Client: My target is an SCP-2 sterol transfer family protein from Marinospirillum, possibly just one domain of it: MLKLRFLLWMLGRLLKGAWRKDEAFRQKLEQQPLRFVIKTSDQRLGRSYSLQPNGIQSTSGDLDQADMKLVFNTPTEAWQTLTSKDKNAFMRAIQEGAVKVEGDYKQLFHLQGLMKHLKV

The starting nanobody, numbered sequentially rather than by an antibody scheme, is: EVQLVESGGGLVQPGGSLRLSCAASGVTSSTGYMGWFRQAPGKGREFVATHGRSGSESRTNYADSVKGRFTISRDNAGNSVYLQMNSLRAEDTAVYYCLFNEPDDSSPFGTDTYWGQGTQVTVSS

Predicted structure:
């Protein structure tokens, strides 16, 4: 649980870094802003992200104004999916039901494109 | 450049069948995910079916609302995907979009996603 909480906080920092350093990232947000949540189904852990052309905000918890939410069955499955080196890990998690998408699936794929800009 | 072209939509009566096709050009890998999503008026784009390949293994998944009625398949080269739609209902009326999702080696979460232009399916008596 603590590892996942740190990972979700680090994601917010990586998004802020991309926004500051990567013009293509900012241009994608100009075309389509994104608000999303990552959480566990037991609601013990979650984080909200607002990706706007003018900046990135990240807040612990599940804020209601998200365009889409990623709901992992367990913290372990979330950790394994989000830290996997397998390039198919996330789509496999969706296909196997380890994560459920609430909201518009178009927004999920928008997020995946934005994630290409993160340097790790 | 990846391009996706859907075909096979049309007007059909309840209980009828349609087969959608999607041809991808410019793809660099047969191991990406392909699938079908749909959007009814006033709604967000929703999942219908996916076909994923990893090496020699393939996996399919369906939305609960279409299980048992729709079948996704993919040609041997992996460049085309098909959706056989049987026992069609009025609630299946939507624009159907083909998707190709190509994983990025540098990130487990980042992918390139490509959409087709959409093909209209209308189920009406």
């Amino acid at each position: 649980m603590l590892k996942l909480r740190f990972l979700l906080w680090m994601l917010g920092r990586l998004l802020k870094g991309a926004w500051r350093k990567d013009e293509a990232f900012r241009q994608k947000l100009e075309q389509q802003p994104l608000r999303f949540v990552i959480k566990t189904s037991d609601q013990r852990l979650g984080r909200s992200y607002s990706l706007q052309p003018n900046g990135i905000q990240s807040t612990s918890g599940d804020l209601d104004q998200a365009d889409m939410k990623l709901v992992f069955n367990t913290p372990t499955e979330a950790w394994q999916t989000l830290t996997s080196k397998d390039k198919n890990a996330f789509m496999r998690a969706i296909q196997e039901g380890a994560v459920k998408v609430e909201g518009d699936y178009k927004q999920l794929f928008h997020l995946q494109g934005l994630m290409k800009h993160l340097k790790v | 450049e990846v391009q996706l072209v859907e075909s096979g939509g049309g007007l059909v009566q309840p209980g009828g069948s349609l087969r959608l096709s999607c041809a991808a050009s410019g793809v660099t890998s047969s191991t990406g995910y392909m699938g079908w999503f749909r959007q009814a008026p006033g709604k967000g784009r929703e999942f219908v079916a996916t076909h994923g390949r990893s090496g020699s293994e393939s996996r399919t998944n369906y939305a609960d609302s279409v299980k048992g009625r729709f079948t996704i398949s993919r040609d041997n080269a992996g460049n085309s995907v098909y959706l056989q739609m049987n026992s069609l209902r009025a609630e299946d009326t939507a624009v159907y979009y083909c998707l190709f999702n190509e994983p990025d080696d540098s990130s487990p979460f980042g992918t390139d996603t490509y959409w087709g232009q959409g093909t209209q399916v209308t189920v009406s008596s």

How does it sit on the target?

Consultant: The predictions give it no reliable placement. All structures and binding effects here are computed, and none is measured. Each variant is compared with the template, meaning the best design so far.

Client: What does P108→W do in the binder's CDR3?

Consultant: It is expected to help, and this variant becomes the template. Where the proline version has no settled pose, W108 lies against the target's L7, L11, L14, M115 and L118. A large aromatic ring suits such a greasy patch and probably gives the loop an anchor.

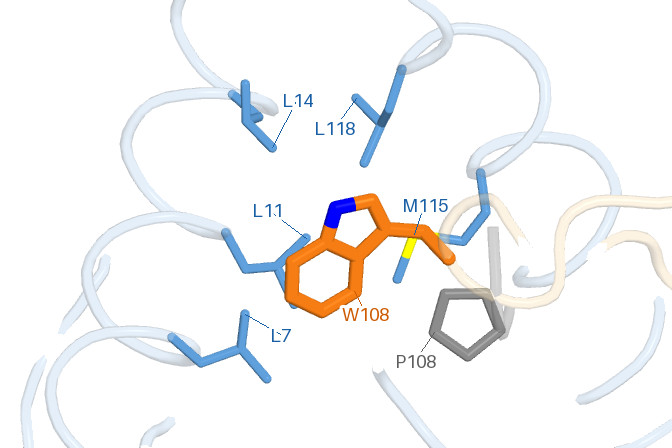
P108→W by target L7, L11, L14, M115 and L118, with the old binder overlaid on the new pose: old side chain gray, new orange, target residues blue. The close-ups each come from a single predicted structure, whose polar contacts are dashed; the description keeps to bonds found in a majority of the models.

Client: What about T31→N and Y33→F in CDR1, with G52→L in CDR2?

Consultant: The calculation favors the trio, and all three carry forward. Binder position 31 only grazes target N88 either way. F33 keeps the tyrosine's contact with target M91 and adds Q95. L52 rests on target N88, R92 and Q95, where glycine merely brushed Q95. Added nonpolar surface plausibly helps, but no mutation can be credited alone.

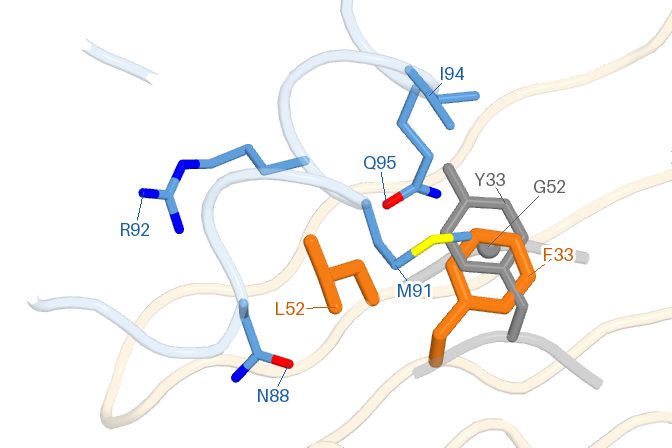
Y33→F and G52→L beside target N88, M91, R92, I94 and Q95.

Client: And T50→S in CDR2?

Consultant: That is predicted to be harmless but no gain, so the template stays. Both side chains carry a hydroxyl and both hydrogen-bond to target Q95, suggesting that threonine's methyl matters little in this pose.

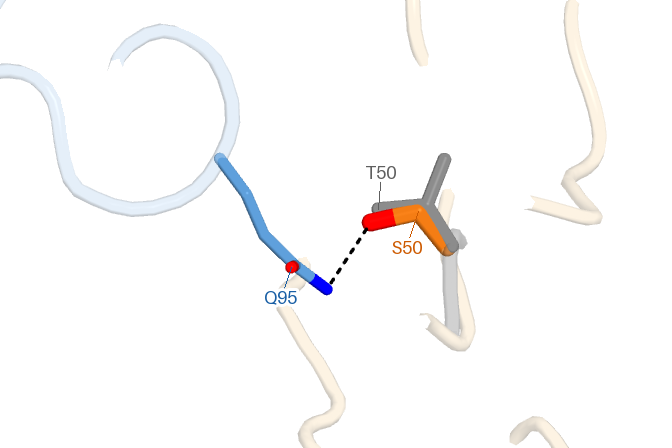
T50→S beside target Q95.

Client: How does S107→Q fare in CDR3?

Consultant: It is expected to enhance affinity and joins the template. The serine lay against target K116, whereas the glutamine only skims target L82 and V120. The benefit may be indirect: binder F109 gains packing on target L111 and Q112, plus a hydrogen bond from its backbone to Q112. Binder D105, however, loses a salt bridge to target K87.

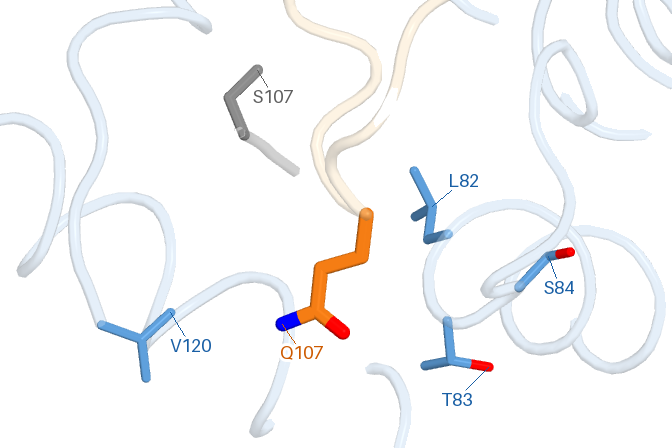
S107→Q near target L82, T83, S84 and V120, with the old binder overlaid on the new pose.

Client: What happens with T111→S, further along that loop?

Consultant: The calculation disfavors it, so threonine stays. Binder T111 forms backbone-to-backbone hydrogen bonds with target Q112 and G113. Serine adds a side-chain bond to Q112 but drops the G113 link, and binder F109 loses its hold on Q112. Threonine's branched side chain may keep the loop in shape.

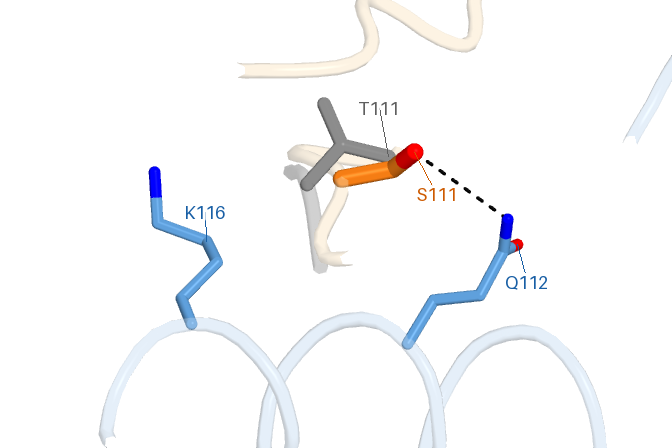
T111→S near target Q112 and K116.

Client: What about L99→T, at the base of CDR3?

Consultant: It is expected to hurt and is not kept. The leucine presses on the target's F109, which the shorter, more polar threonine hardly reaches. That ring seems to need a nonpolar partner of sufficient length.

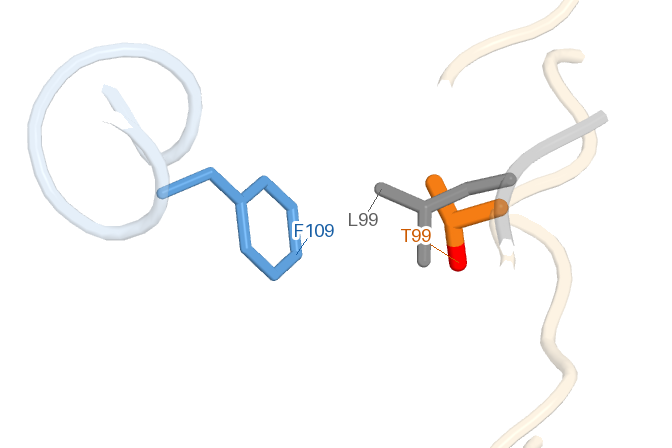
L99→T beside target F109.

Client: And T111→D?

Consultant: This is predicted to be very harmful, and the template is unchanged. Like serine, aspartate hydrogen-bonds to target Q112 but loses the backbone link to G113. It also gives up threonine's packing on Q112, and placing a charge in this close fit may add to the cost.

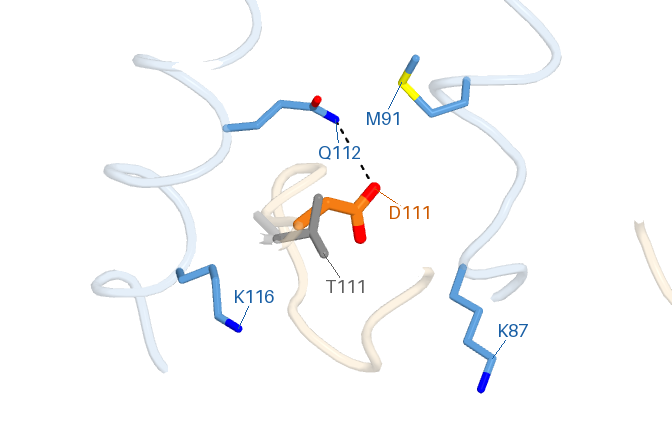
T111→D with target K87, M91, Q112 and K116.

Client: How do L52→V, D105→Y and D112→F do together?

Consultant: They are strongly disfavored by the calculation, and none is kept. No dependable pose remains. In the template, L52 covers target N88, M91, R92 and Q95, D105 grazes target K87, and D112 forms a salt bridge with target K116. Shortening the leucine or removing that charge pair could matter, but the blame cannot be divided.

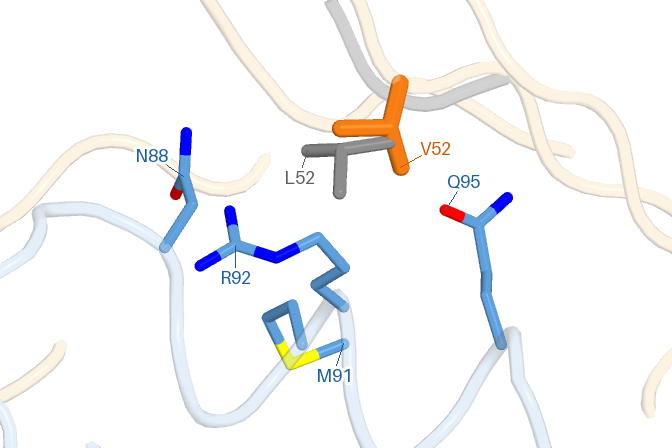
L52→V near target N88, M91, R92 and Q95, with the variant overlaid on the template's pose.

Client: What does D105→G do in CDR3?

Consultant: It is predicted to be helpful and enters the template. Either residue only brushes target K87, so local contacts don't explain the gain. The pose shifts, perhaps because glycine frees the loop. Binder F33 now meets target Y105 and L108, and framework F37 meets target K106, while binder F33 and T50 let go of target Q95.

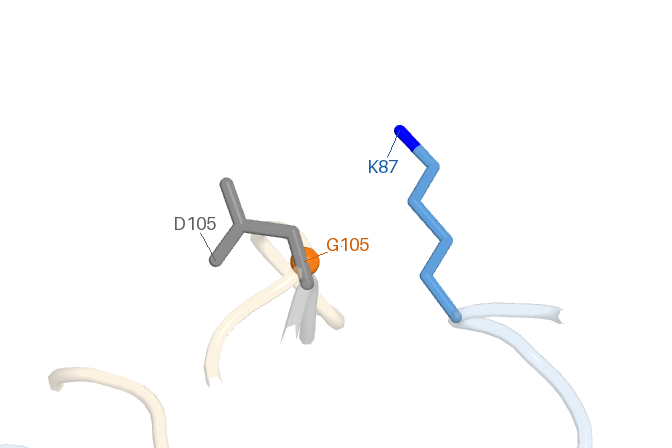
D105→G beside target K87.

Client: What about G32→N in CDR1, combined with G105→K and T111→S?

Consultant: The set is expected to reduce affinity sharply and is dropped. The two glycines lightly touched target M91 and K87 respectively, while N32 and K105 find no lasting partner. S111 again lacks the bond to target G113, and binder F33 leaves target Y105 and L108. This variant cannot separate the three effects.

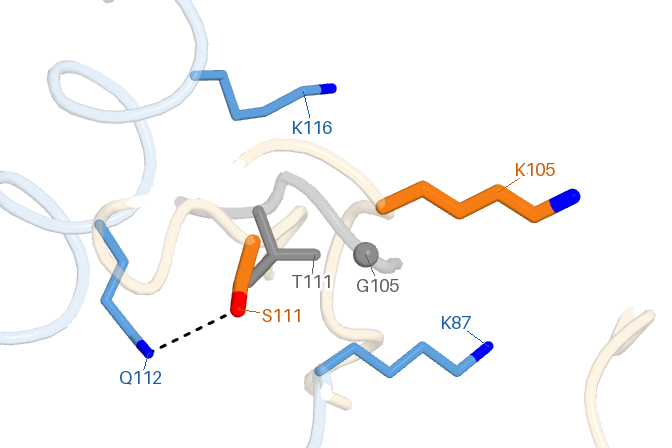
T111→S and G105→K near target K87, Q112 and K116.

Client: And Q107→S, F109→W and D112→S, all in CDR3?

Consultant: Together they are expected to hurt badly, so none carries forward. Binder position 107 moves from target V120 to K116. W109 retains the phenylalanine's contacts with target L82, F90, L111 and M115, but loses L70 and Q112. S112 offers target K116 a hydrogen bond in place of a salt bridge. An oversized ring and a lost charge pair are both plausible causes.

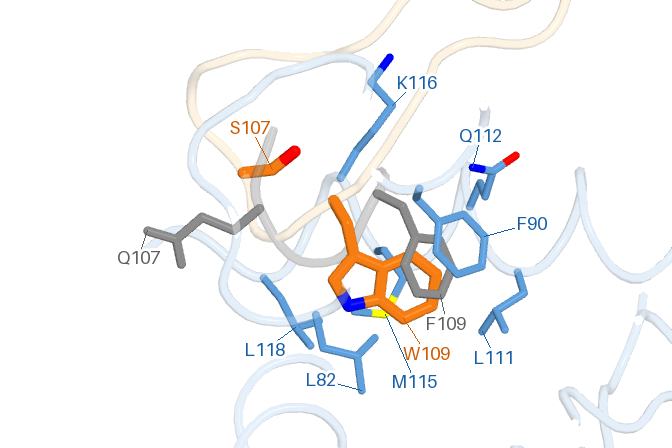
F109→W and Q107→S among target L82, F90, L111, Q112, M115, K116 and L118.

Client: How does T111→S fare alone, now that the template has G105?

Consultant: It is again predicted to be harmful, and threonine remains. The bond to target G113 disappears, binder F109 releases target Q112, and binder W108 loses target L82. The repeated pattern suggests that T111 helps position its aromatic neighbors.

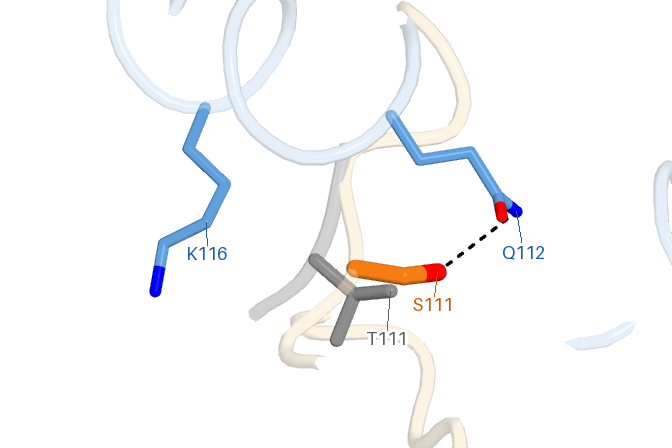
T111→S in the G105 template, near target Q112 and K116.

Client: What does P103→K do in CDR3?

Consultant: The calculation disfavors it heavily, and proline stays. P103 lies against target K87 and M91, whereas the lysine variant has no trustworthy pose. Losing proline's rigidity could loosen the loop, and a positive charge may be unwelcome beside K87.

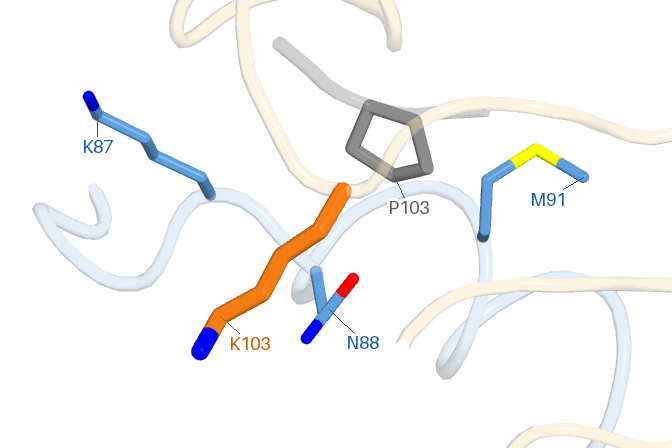
P103→K near target K87, N88 and M91.

Client: And R53→G in CDR2?

Consultant: A large drop in affinity is expected, so arginine is retained. R53 only skims target M91 and Q95, and glycine has no stable contact, which hardly explains so big an effect. The pose shifts and binder F33 loses target Y105, L108 and F109, so the arginine may support the binding surface indirectly.

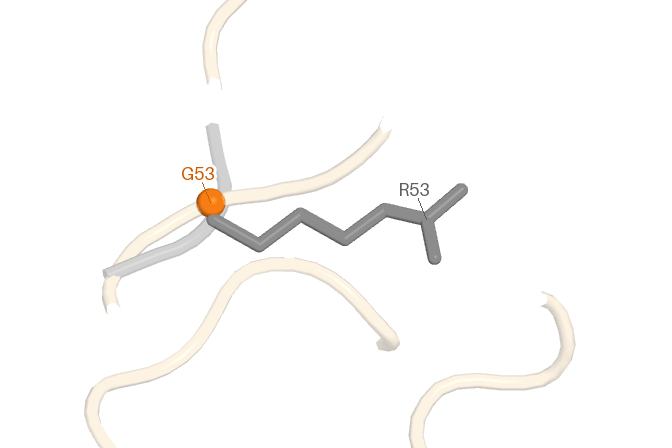
R53→G, with the old binder overlaid on the new pose and no target residue near enough to draw.

Client: What about G32→N by itself?

Consultant: It is predicted to be very harmful and is not adopted. Glycine's light touch on target M91 goes, and asparagine replaces it with nothing lasting. As in the triple variant containing it, binder F33 loses target Y105 and L108, and binder F37 loses target K106. Glycine may allow a backbone shape that positions F33.

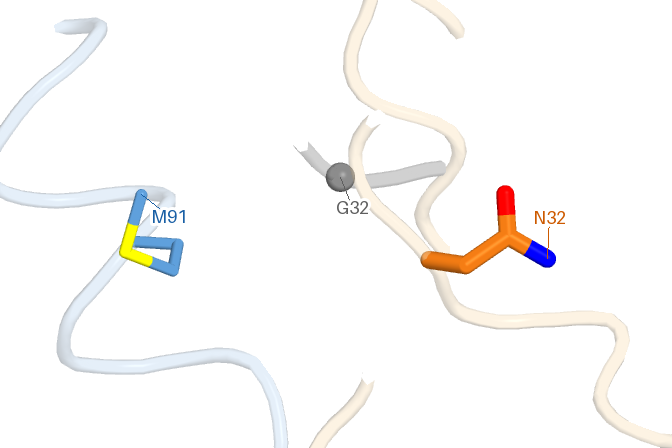
G32→N near target M91.

Client: And S58→N in CDR2?

Consultant: The calculation is essentially indifferent, so the template stands. Serine just brushes target Q95, while the asparagine variant hydrogen-bonds to it through its backbone. That extra bond brings no evident benefit.

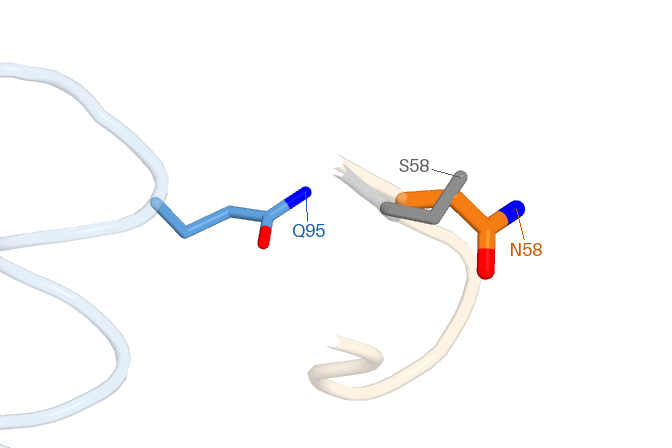
S58→N beside target Q95.

Client: Which design comes out best overall?

Consultant: The one carrying T31→N, Y33→F, G52→L, D105→G, S107→Q and P108→W. The calculation favors it far above the start and gives it a confident interface, although real binding is unknown. Its sequence is: EVQLVESGGGLVQPGGSLRLSCAASGVTSSNGFMGWFRQAPGKGREFVATHLRSGSESRTNYADSVKGRFTISRDNAGNSVYLQMNSLRAEDTAVYYCLFNEPDGSQWFGTDTYWGQGTQVTVSS

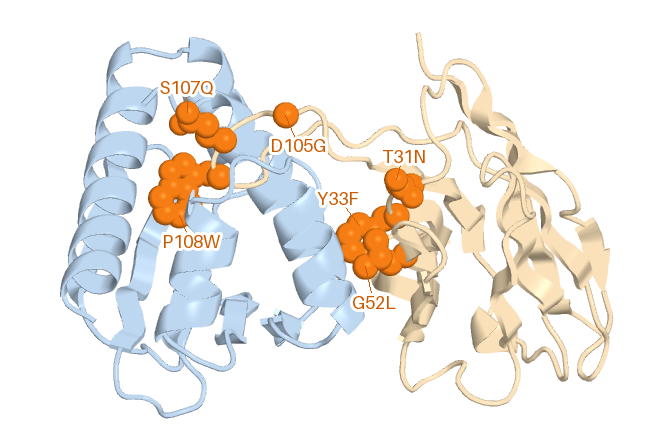
The final complex, with the target pale blue, the binder pale orange and side chains that differ from the start as orange spheres.

Client: So what does this target want from a binder?

Consultant: The predictions favor two aromatic anchors in CDR3. Binder W108 sits on target L7, L11, L82, M115 and L118, and binder F109 sits among target L70, L82, F90, L111 and M115. Beside them, threonine at binder 111 pairs its backbone with target Q112 and G113, and binder D104 and D112 form salt bridges with target K116.

A second, largely nonpolar surface spans target M91, I94, Y105, L108 and F109. It suits the binder's aromatic F33, leucines at 52 and 99, and proline at 103, with framework F37 and F47 alongside. CDR2 supplies hydrogen bonds around target Q95.

The predictions also favor keeping glycine at binder 32 and 105 and arginine at 53, despite their slight contacts. In the binder, they argue against serine or aspartate at 111, threonine at 99, lysine at 103, asparagine at 32, and trading close packing or backbone pairing for an extra side-chain hydrogen bond.